Nanobody replacements against a Pseudomonas HTH luxR-type domain-containing protein

The target is an HTH luxR-type domain-containing protein from Pseudomonas.

Target sequence: MYRSTTASIQPLPAQVSFQPQECKQPHAIKLTAREKEVLQWSAIGKSSWEIAQIVDCTEAGVNYHFCNIRRKFGVRSRWIAMVMALEQGLIQTP

Starting nanobody, numbered sequentially along the chain: QVQLVESGGGLVQAGGSLRLSCAASGSIAHAILAGWYRQAPGKQRELVAAILLNGNIVYADSVKGRFTLSRDNAKNTVYLQMNSLKPEDTAVYYCNVRLSQAYWGQGTQVTVSS

Computed backbone of the complex, before any changes:
């Protein structure tokens, strides 16, 4: 049984994994509009409290969004998640 | 436009050290991200270490504790001190600075022999 074809097995034609083609990551991370917003403010140095004021929600709500973001990227650091989001073009720099 | 010039790469035996330098032609003090990526042949480029605008520094798990990233804003230079090098660290290392857009250096080869 497969154990997660995350496998670096990558024998593209020869591995003939029944995974989708290489053209596009089939499990691309999708961020909500609010998640992108909080990440973009964080990228320019805003704290969770400052972000909460800007987007008109509670600091706990902002932290909840970062929790979901970390989960979506599979990382424990919001800063690593932010770097990954920048790399993948999921957020824009100002 | 910002130009990045890397230096300090080379061949080193396992357990050795190298210090990479990346000199920028302009200010990097307000870069959203300044740091280093690496790419081994046939592999995807991966983050090694980066300093973020808020001052936090992130490291890939594979280099944490062995590599130290630093920045000298007066010289517009980013350094990567690489200690306890392993053959798995063999790659082309690229300086990356993100301002309004991403700028990349030409790459410097690091080869760690066993």
């Amino acid at each position: 049984m497969y154990r997660s074809t995350t496998a670096s097995i990558q024998p593209l034609p020869a591995q003939v994994s029944f995974q989708p083609q290489e053209c596009k990551q089939p499990h691309a991370i999708k961020l909500t509009a609010r998640e992108k917003e909080v990440l973009q403010w964080s990228a320019i140095g805003k704290s969770s409290w400052e972000i909460a004021q800007i987007v008109d929600c509670t600091e706990a709500g902002v932290n909840y969004h970062f929790c979901n973001i970390r989960r979506k990227f599979g990382v424990r650091s919001r800063w690593i998640a932010m770097v990954m989001a920048l790399e993948q073009g999921l957020i824009q720099t100002p | 436009q910002v130009q990045l010039v890397e230096s300090g790469g080379g061949l080193v035996q396992a357990g050795g050290s190298l210090r990479l330098s990346c000199a920028a032609s302009g200010s990097i003090a307000h870069a959203i991200l300044a740091g280093w990526y690496r790419q081994a042949p046939g592999k995807q480029r991966e983050l090694v270490a980066a300093i973020l605008l808020n001052g936090n520094i992130v490291y890939a798990d594979s280099v944490k504790g062995r590599f130290t990233l630093s920045r000298d804003n007066a010289k517009n230079t980013v350094y990567l001190q690489m200690n306890s090098l392993k053959p798995e660290d063999t790659a082309v290392y690229y300086c990356n600075v993100r301002l309004s857009q991403a700028y990349w250096g030409q790459g410097t080869q690091v080869t760690v022999s066993s």

Every structure and every effect on binding described here is computed rather than measured.

The first mutant has valine in place of Ile32 in CDR1, phenylalanine in place of Leu52 and proline in place of Asn54 in CDR2, and tryptophan in place of Arg98 in CDR3. In the prediction, it looks like a better binder than the starting design.

The pose shifts. Val32 keeps target Thr93 and trades Pro94 for Ala43, Phe52 adds target Val83 to Trp79 and Met82, and Pro54 adds target Gly45 to Trp79. Trp98 lies against target Leu86 and Thr93, as arginine did. Elsewhere, binder Leu99 gains a backbone hydrogen bond to target Thr93, while binder Tyr37 stops packing against target Glu87. Aromatic rings plausibly suit this largely nonpolar surface, but no replacement can be credited alone. This mutant becomes the parent, the best design so far, on which further replacements are made.

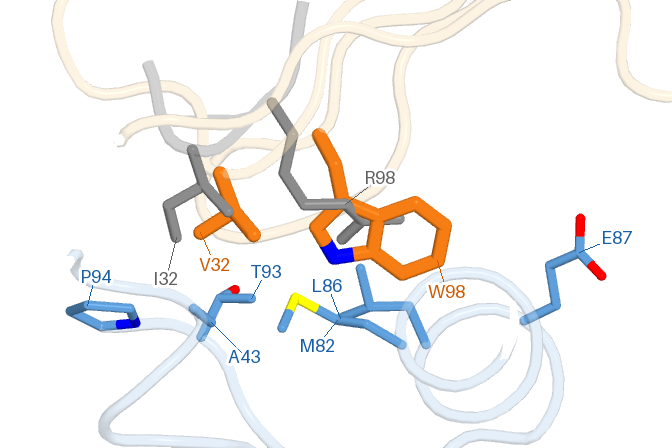
Valine in place of Ile32 and tryptophan in place of Arg98 near target Ala43, Leu86 and Thr93, with old side chains gray, new ones orange and target residues blue. In every panel, a dashed line is a polar contact in that particular model; the description keeps to bonds found in a majority of the models.

With aspartate in place of Gly55 in CDR2, predicted engagement with the target intensifies. Neither residue makes steady contact, and in the shifted pose binder Pro54 loses target Trp79, so the contacts do not explain the gain. Asp55 is carried forward.

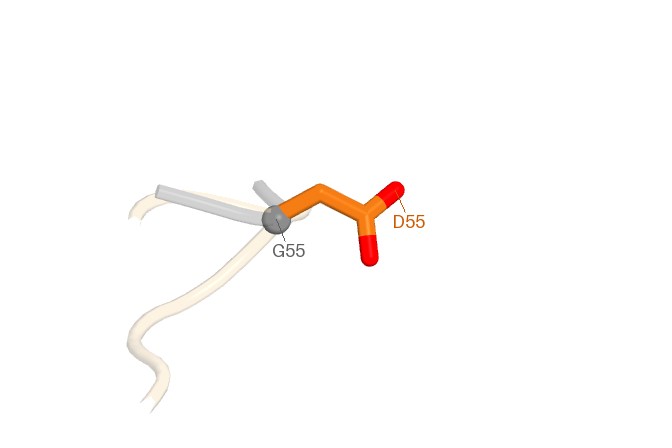
Aspartate in place of Gly55, with the old binder overlaid on the new pose and no target residue close enough to draw.

Introducing tryptophan in place of Ser100 in CDR3 is expected to lower binding. Both residues make a backbone hydrogen bond to target Thr93, which needs no particular side chain. The large ring gains no new partner, though the contacts do not show why it does harm. The parent keeps Ser100.

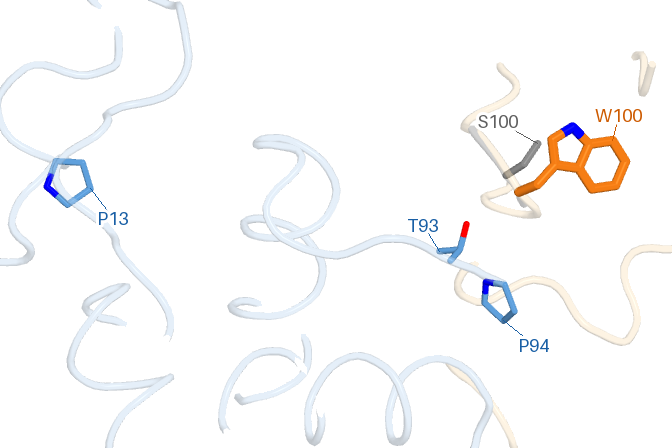
Tryptophan in place of Ser100, with target Pro13, Thr93 and Pro94.

Carrying methionine in place of Asn56 in CDR2, the binder is predicted to attach about as firmly as the parent. The pose moves, but either side chain rests against target Trp79, suggesting that this contact accepts a polar amide or a nonpolar thioether. Asn56 stays.

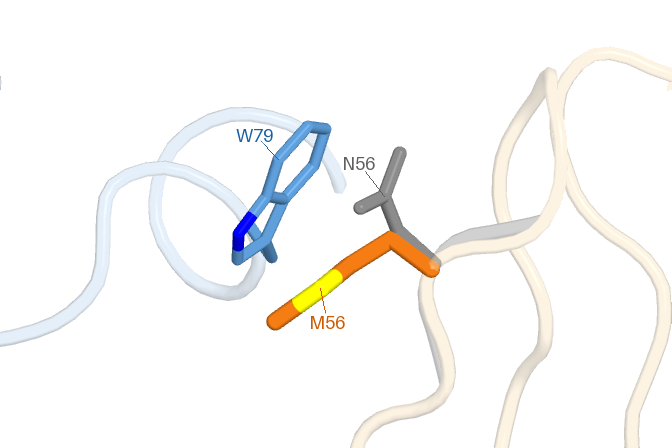
Methionine in place of Asn56 beside target Trp79, with the old binder overlaid on the new pose.

The mutant with asparagine in place of Val32 engages the target far less strongly than the parent in the model. Valine sits against target Ala43 and Thr93, whereas the mutant cannot be placed reliably. A likely reason is that an amide gives up water here without finding good hydrogen-bond partners. Val32 stays.

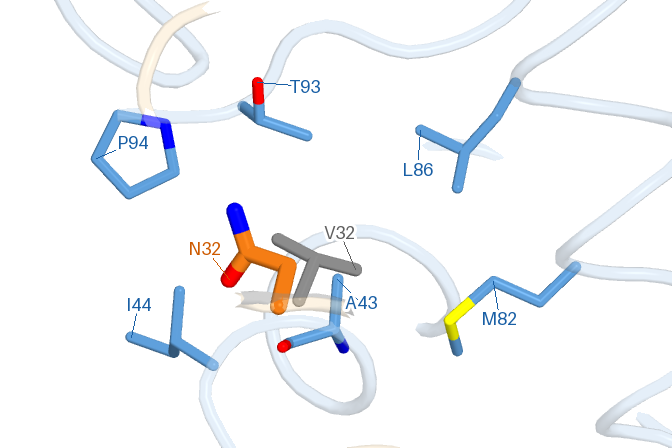
Asparagine in place of Val32, overlaid on the parent's pose near target Ala43 and Thr93.

Tyrosine in place of Leu33 in CDR1 is predicted to be favorable for binding. Leucine only grazes target Val83, while tyrosine, in a shifted pose, settles against both Val83 and Leu86. Its broad ring appears to cover these nonpolar helix residues more fully. Tyr33 joins the parent.

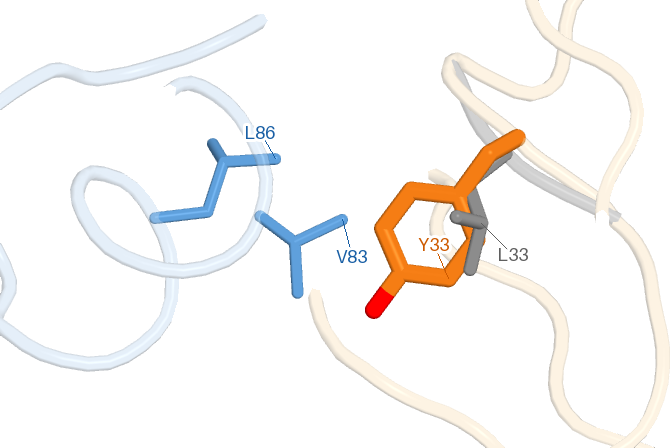
Tyrosine in place of Leu33 beside target Val83 and Leu86, with the old binder overlaid on the new pose.

The next mutant combines isoleucine in place of Val32, tryptophan in place of Tyr33, arginine in place of Asn56 and tyrosine in place of Leu99, spanning all three CDRs. As modelled, it looks like a far worse binder than the parent. The pose shifts, and Ile32 lacks the contact with target Leu86 that Val32 now makes. Tyr99 merely brushes target Thr93, losing the backbone hydrogen bond, while Trp33 and Arg56 keep their predecessors' partners. The added bulk may unseat the loops, but blame cannot be assigned to one replacement. None is kept.

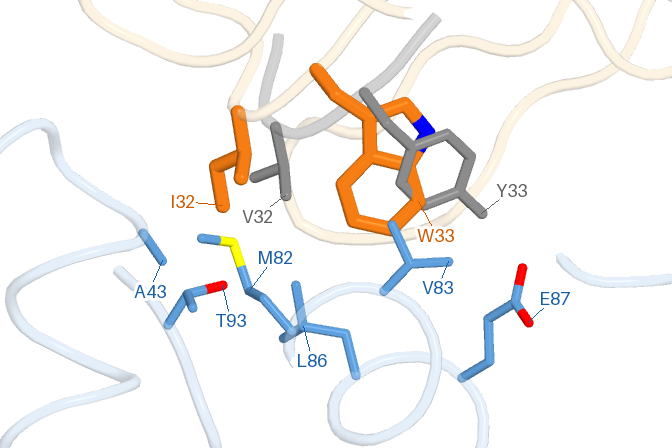
Isoleucine in place of Val32 and tryptophan in place of Tyr33, near target Ala43, Val83, Leu86 and Thr93.

With tryptophan in place of Phe52, predicted engagement fades sharply. Phenylalanine nestles among target Trp79, Met82 and Val83, but no dependable pose emerges with tryptophan. Being aromatic is apparently not enough, and the fused rings may be too large for the space. Phe52 stays.

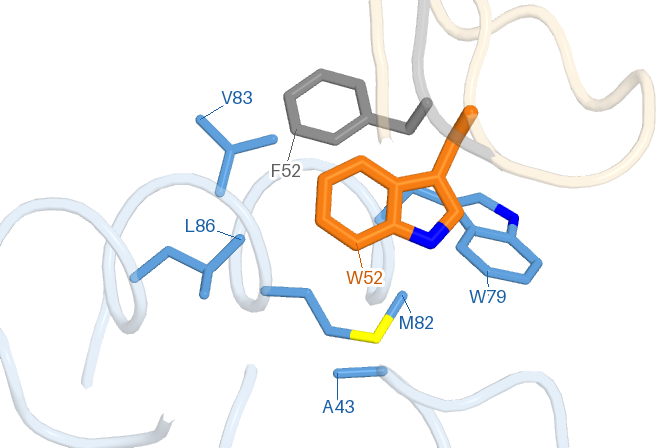
Tryptophan in place of Phe52, with target Trp79, Met82 and Val83.

Introducing lysine in place of Tyr33 is expected to lower binding greatly. The binder's position becomes uncertain, so there are no new contacts to read. A charged amine is presumably a poor substitute for a ring lying over target Val83 and Leu86. The parent is unchanged.

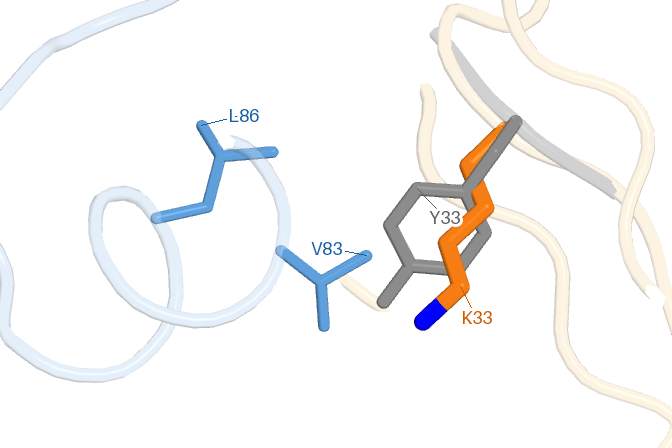
Lysine in place of Tyr33, overlaid on the parent's pose near target Val83 and Leu86.

Another mutant restores three starting CDR2 residues, with leucine in place of Phe52, asparagine in place of Pro54 and glycine in place of Asp55, and adds glutamate in place of Gln101 in CDR3. It is predicted to attach less firmly than the parent.

Leu52 loses target Val83, Asn54 leaves target Gly45 and only skims Trp79, and binder positions 55 and 101 still have no steady partner. As the pose shifts, the framework gains contacts: Tyr37 packs against target Glu87, Arg45 forms a salt bridge with it, and Leu47 meets target Val83. However, Asn56 loses target Trp79, Trp98 loses target Glu87, and Leu99 loses its hydrogen bond to target Thr93. The framework's gains seem not to repay the loops' losses, and the replacements are dropped.

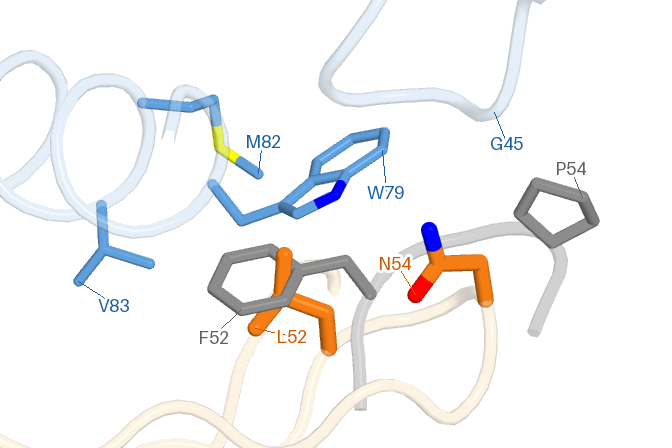
Leucine in place of Phe52 and asparagine in place of Pro54, with target Gly45, Trp79, Met82 and Val83.

The mutant with glutamine in place of Tyr33 is computed to engage the target far less strongly. In a shifted pose, glutamine keeps target Leu86 but loses Val83, and binder Trp98 parts from target Glu87. A polar amide probably covers this nonpolar patch poorly, even without a charge. Tyr33 stays.

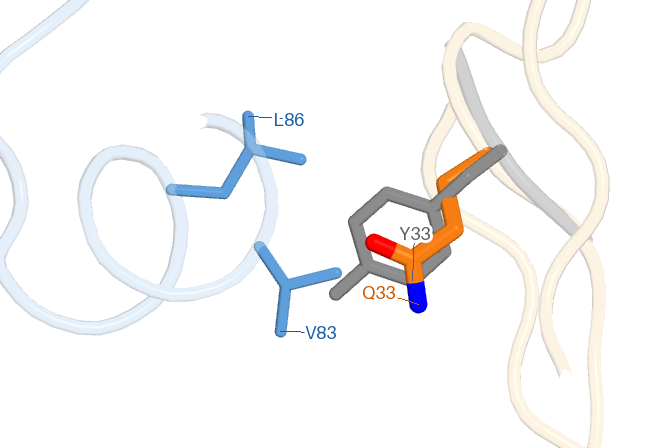
Glutamine in place of Tyr33 beside target Val83 and Leu86, with the old binder overlaid on the new pose.

Histidine in place of Tyr33 is predicted to be strongly unfavorable. The pose moves, and histidine touches target Val83 but not Leu86. Its smaller, more polar ring seems unable to span the patch, and it is not kept.

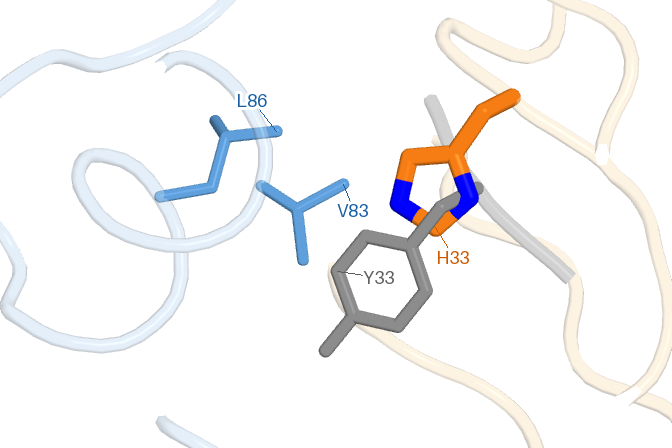
Histidine in place of Tyr33, with target Val83 and Leu86.

The mutant with methionine in place of Tyr33 looks like a worse binder in the prediction. Methionine retains target Val83 and Leu86, and the shifted pose adds hydrogen bonds from binder Tyr37 to target Glu87 and, through the backbone, from binder Ser100 to target Thr93. Its nonpolar character may explain why the loss is milder than with lysine, glutamine or histidine, while a flexible chain may pack less well than a rigid ring. The parent keeps tyrosine.

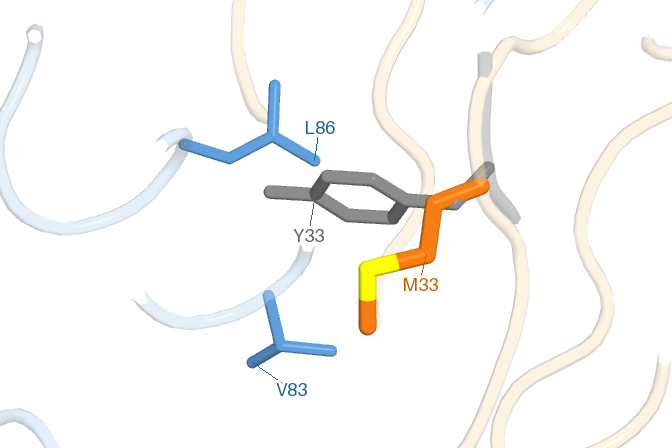
Methionine in place of Tyr33, with target Val83 and Leu86.

With leucine in place of Val32, valine in place of Leu53, serine in place of Val58 and isoleucine in place of Ser100, predicted engagement fades sharply. In the parent, Val32 meets target Ala43, Leu86 and Thr93, the CDR2 residues Leu53 and Val58 meet target Ile44 and Trp79 respectively, and Ser100 grazes target Thr93 and Pro94. The mutant has no trustworthy pose, so the cause remains unresolved. All four replacements are dropped.

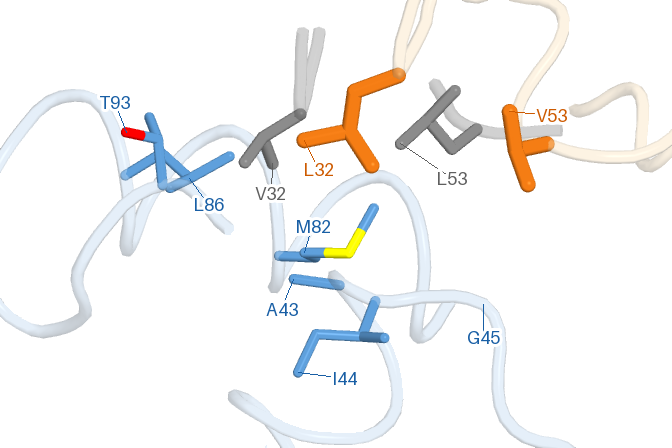
Leucine in place of Val32 and valine in place of Leu53, near target Ala43, Ile44, Leu86 and Thr93.

Introducing leucine in place of Phe52 on its own is expected to lower binding greatly. Without the ring against target Trp79, Met82 and Val83, the binder cannot be placed with confidence. Together with the tryptophan result, this suggests a site matched to phenylalanine's size and shape. The earlier combined mutant containing Leu52 suffers less, so the cost seems to depend on the surrounding sequence. Phe52 stays.

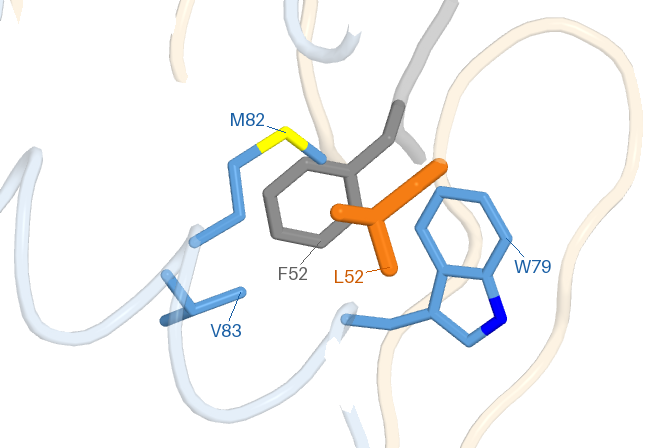
Leucine in place of Phe52, with target Trp79, Met82 and Val83.

Carrying isoleucine in place of Leu53, the binder is predicted to attach less firmly. Leucine rests on target Ile44, while isoleucine, in a shifted pose, also reaches Ala43 and Gly45. These added contacts do not explain the loss, though branching next to the backbone might strain the loop. Leu53 is retained.

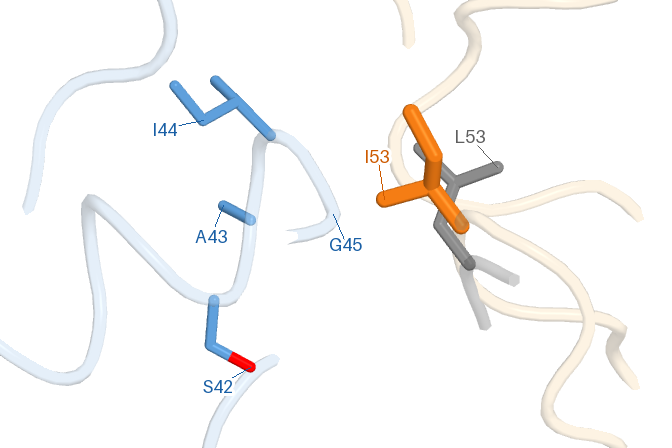
Isoleucine in place of Leu53, with target Ala43, Ile44 and Gly45.

The mutant with arginine in place of Val32 engages the target far less strongly in the model. No reliable arrangement replaces valine's packing against target Ala43, Leu86 and Thr93. As with asparagine, polarity probably suits this spot badly, and arginine adds length and charge. The parent keeps Val32.

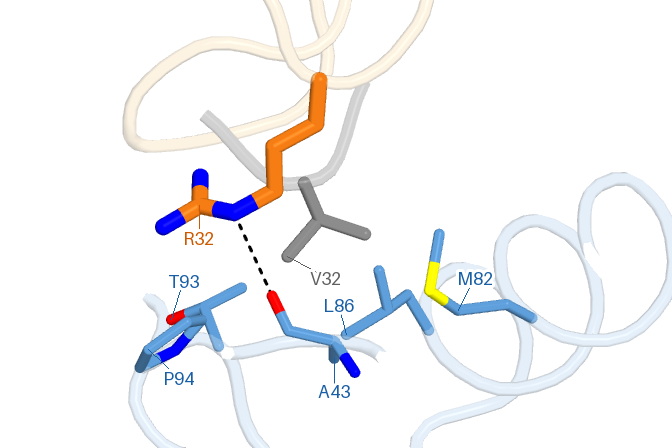
Arginine in place of Val32, with target Ala43, Leu86 and Thr93.

Leucine in place of Val58 has essentially no predicted effect on binding. The pose shifts and the side chain moves from target Trp79 to Ile80, apparently an even exchange of nonpolar partners. Val58 stays.

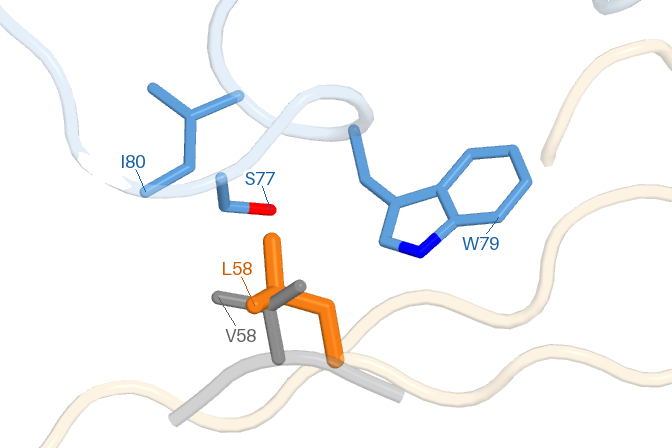
Leucine in place of Val58, with target Ser77, Trp79 and Ile80.

The mutant with asparagine in place of Val58 looks, as modelled, like a worse binder than the parent. In the shifted pose, asparagine leaves target Trp79 for Ile80 and hydrogen-bonds to Ser77, while binder Tyr37 gains a hydrogen bond to target Glu87. Since leucine makes a similar move without penalty, the new bonds may fail to repay the cost of stripping water from the amide. The replacement is dropped.

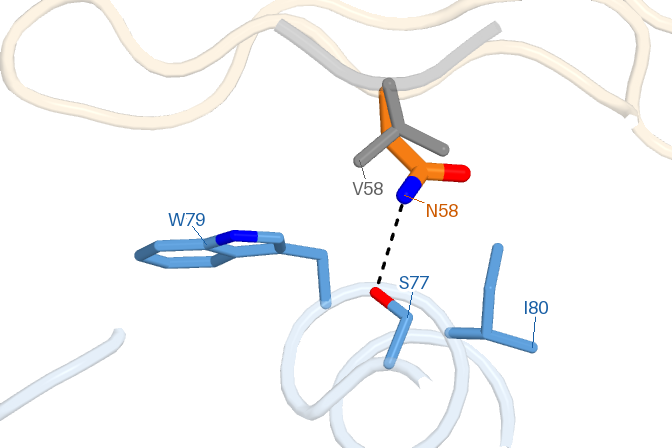
Asparagine in place of Val58, with target Ser77, Trp79 and Ile80.

The best design overall is the parent carrying Val32, Tyr33, Phe52, Pro54, Asp55 and Trp98. Its interface is modelled with confidence, and it is predicted to bind far better than the starting nanobody.

Final sequence: QVQLVESGGGLVQAGGSLRLSCAASGSIAHAVYAGWYRQAPGKQRELVAAIFLPDNIVYADSVKGRFTLSRDNAKNTVYLQMNSLKPEDTAVYYCNVWLSQAYWGQGTQVTVSS

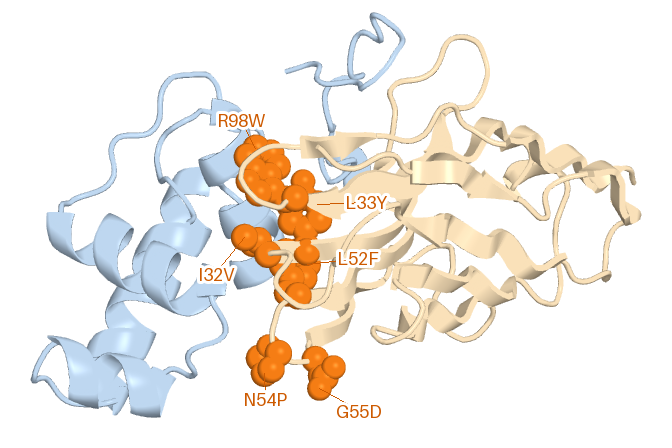
The whole final complex, with the target pale blue, the binder pale orange and side chains that differ from the start as orange spheres.

The predictions favor a binder that covers the target's nonpolar helical surface with closely fitted side chains. Binder position 52 does best with phenylalanine against target Trp79, Met82 and Val83, position 33 with tyrosine across target Val83 and Leu86, and position 32 with a compact valine against target Ala43, Leu86 and Thr93. Around this core, leucine is preferred to isoleucine at 53 beside target Ile44, position 58 accepts valine or leucine, and position 56 accepts asparagine or methionine. Asp55 is favored without any steady contact. Pro54 against target Gly45, Trp98 against target Leu86 and Glu87, and the backbone bond from Leu99 to target Thr93 also belong to the best interface, though none is tested alone.

The predictions argue against charged or amide side chains at 32 and 33, histidine or methionine at 33, leucine or tryptophan at 52, asparagine at 58 and tryptophan at 100. They favor preserving the nonpolar fit over trading it for extra hydrogen bonds or a salt bridge.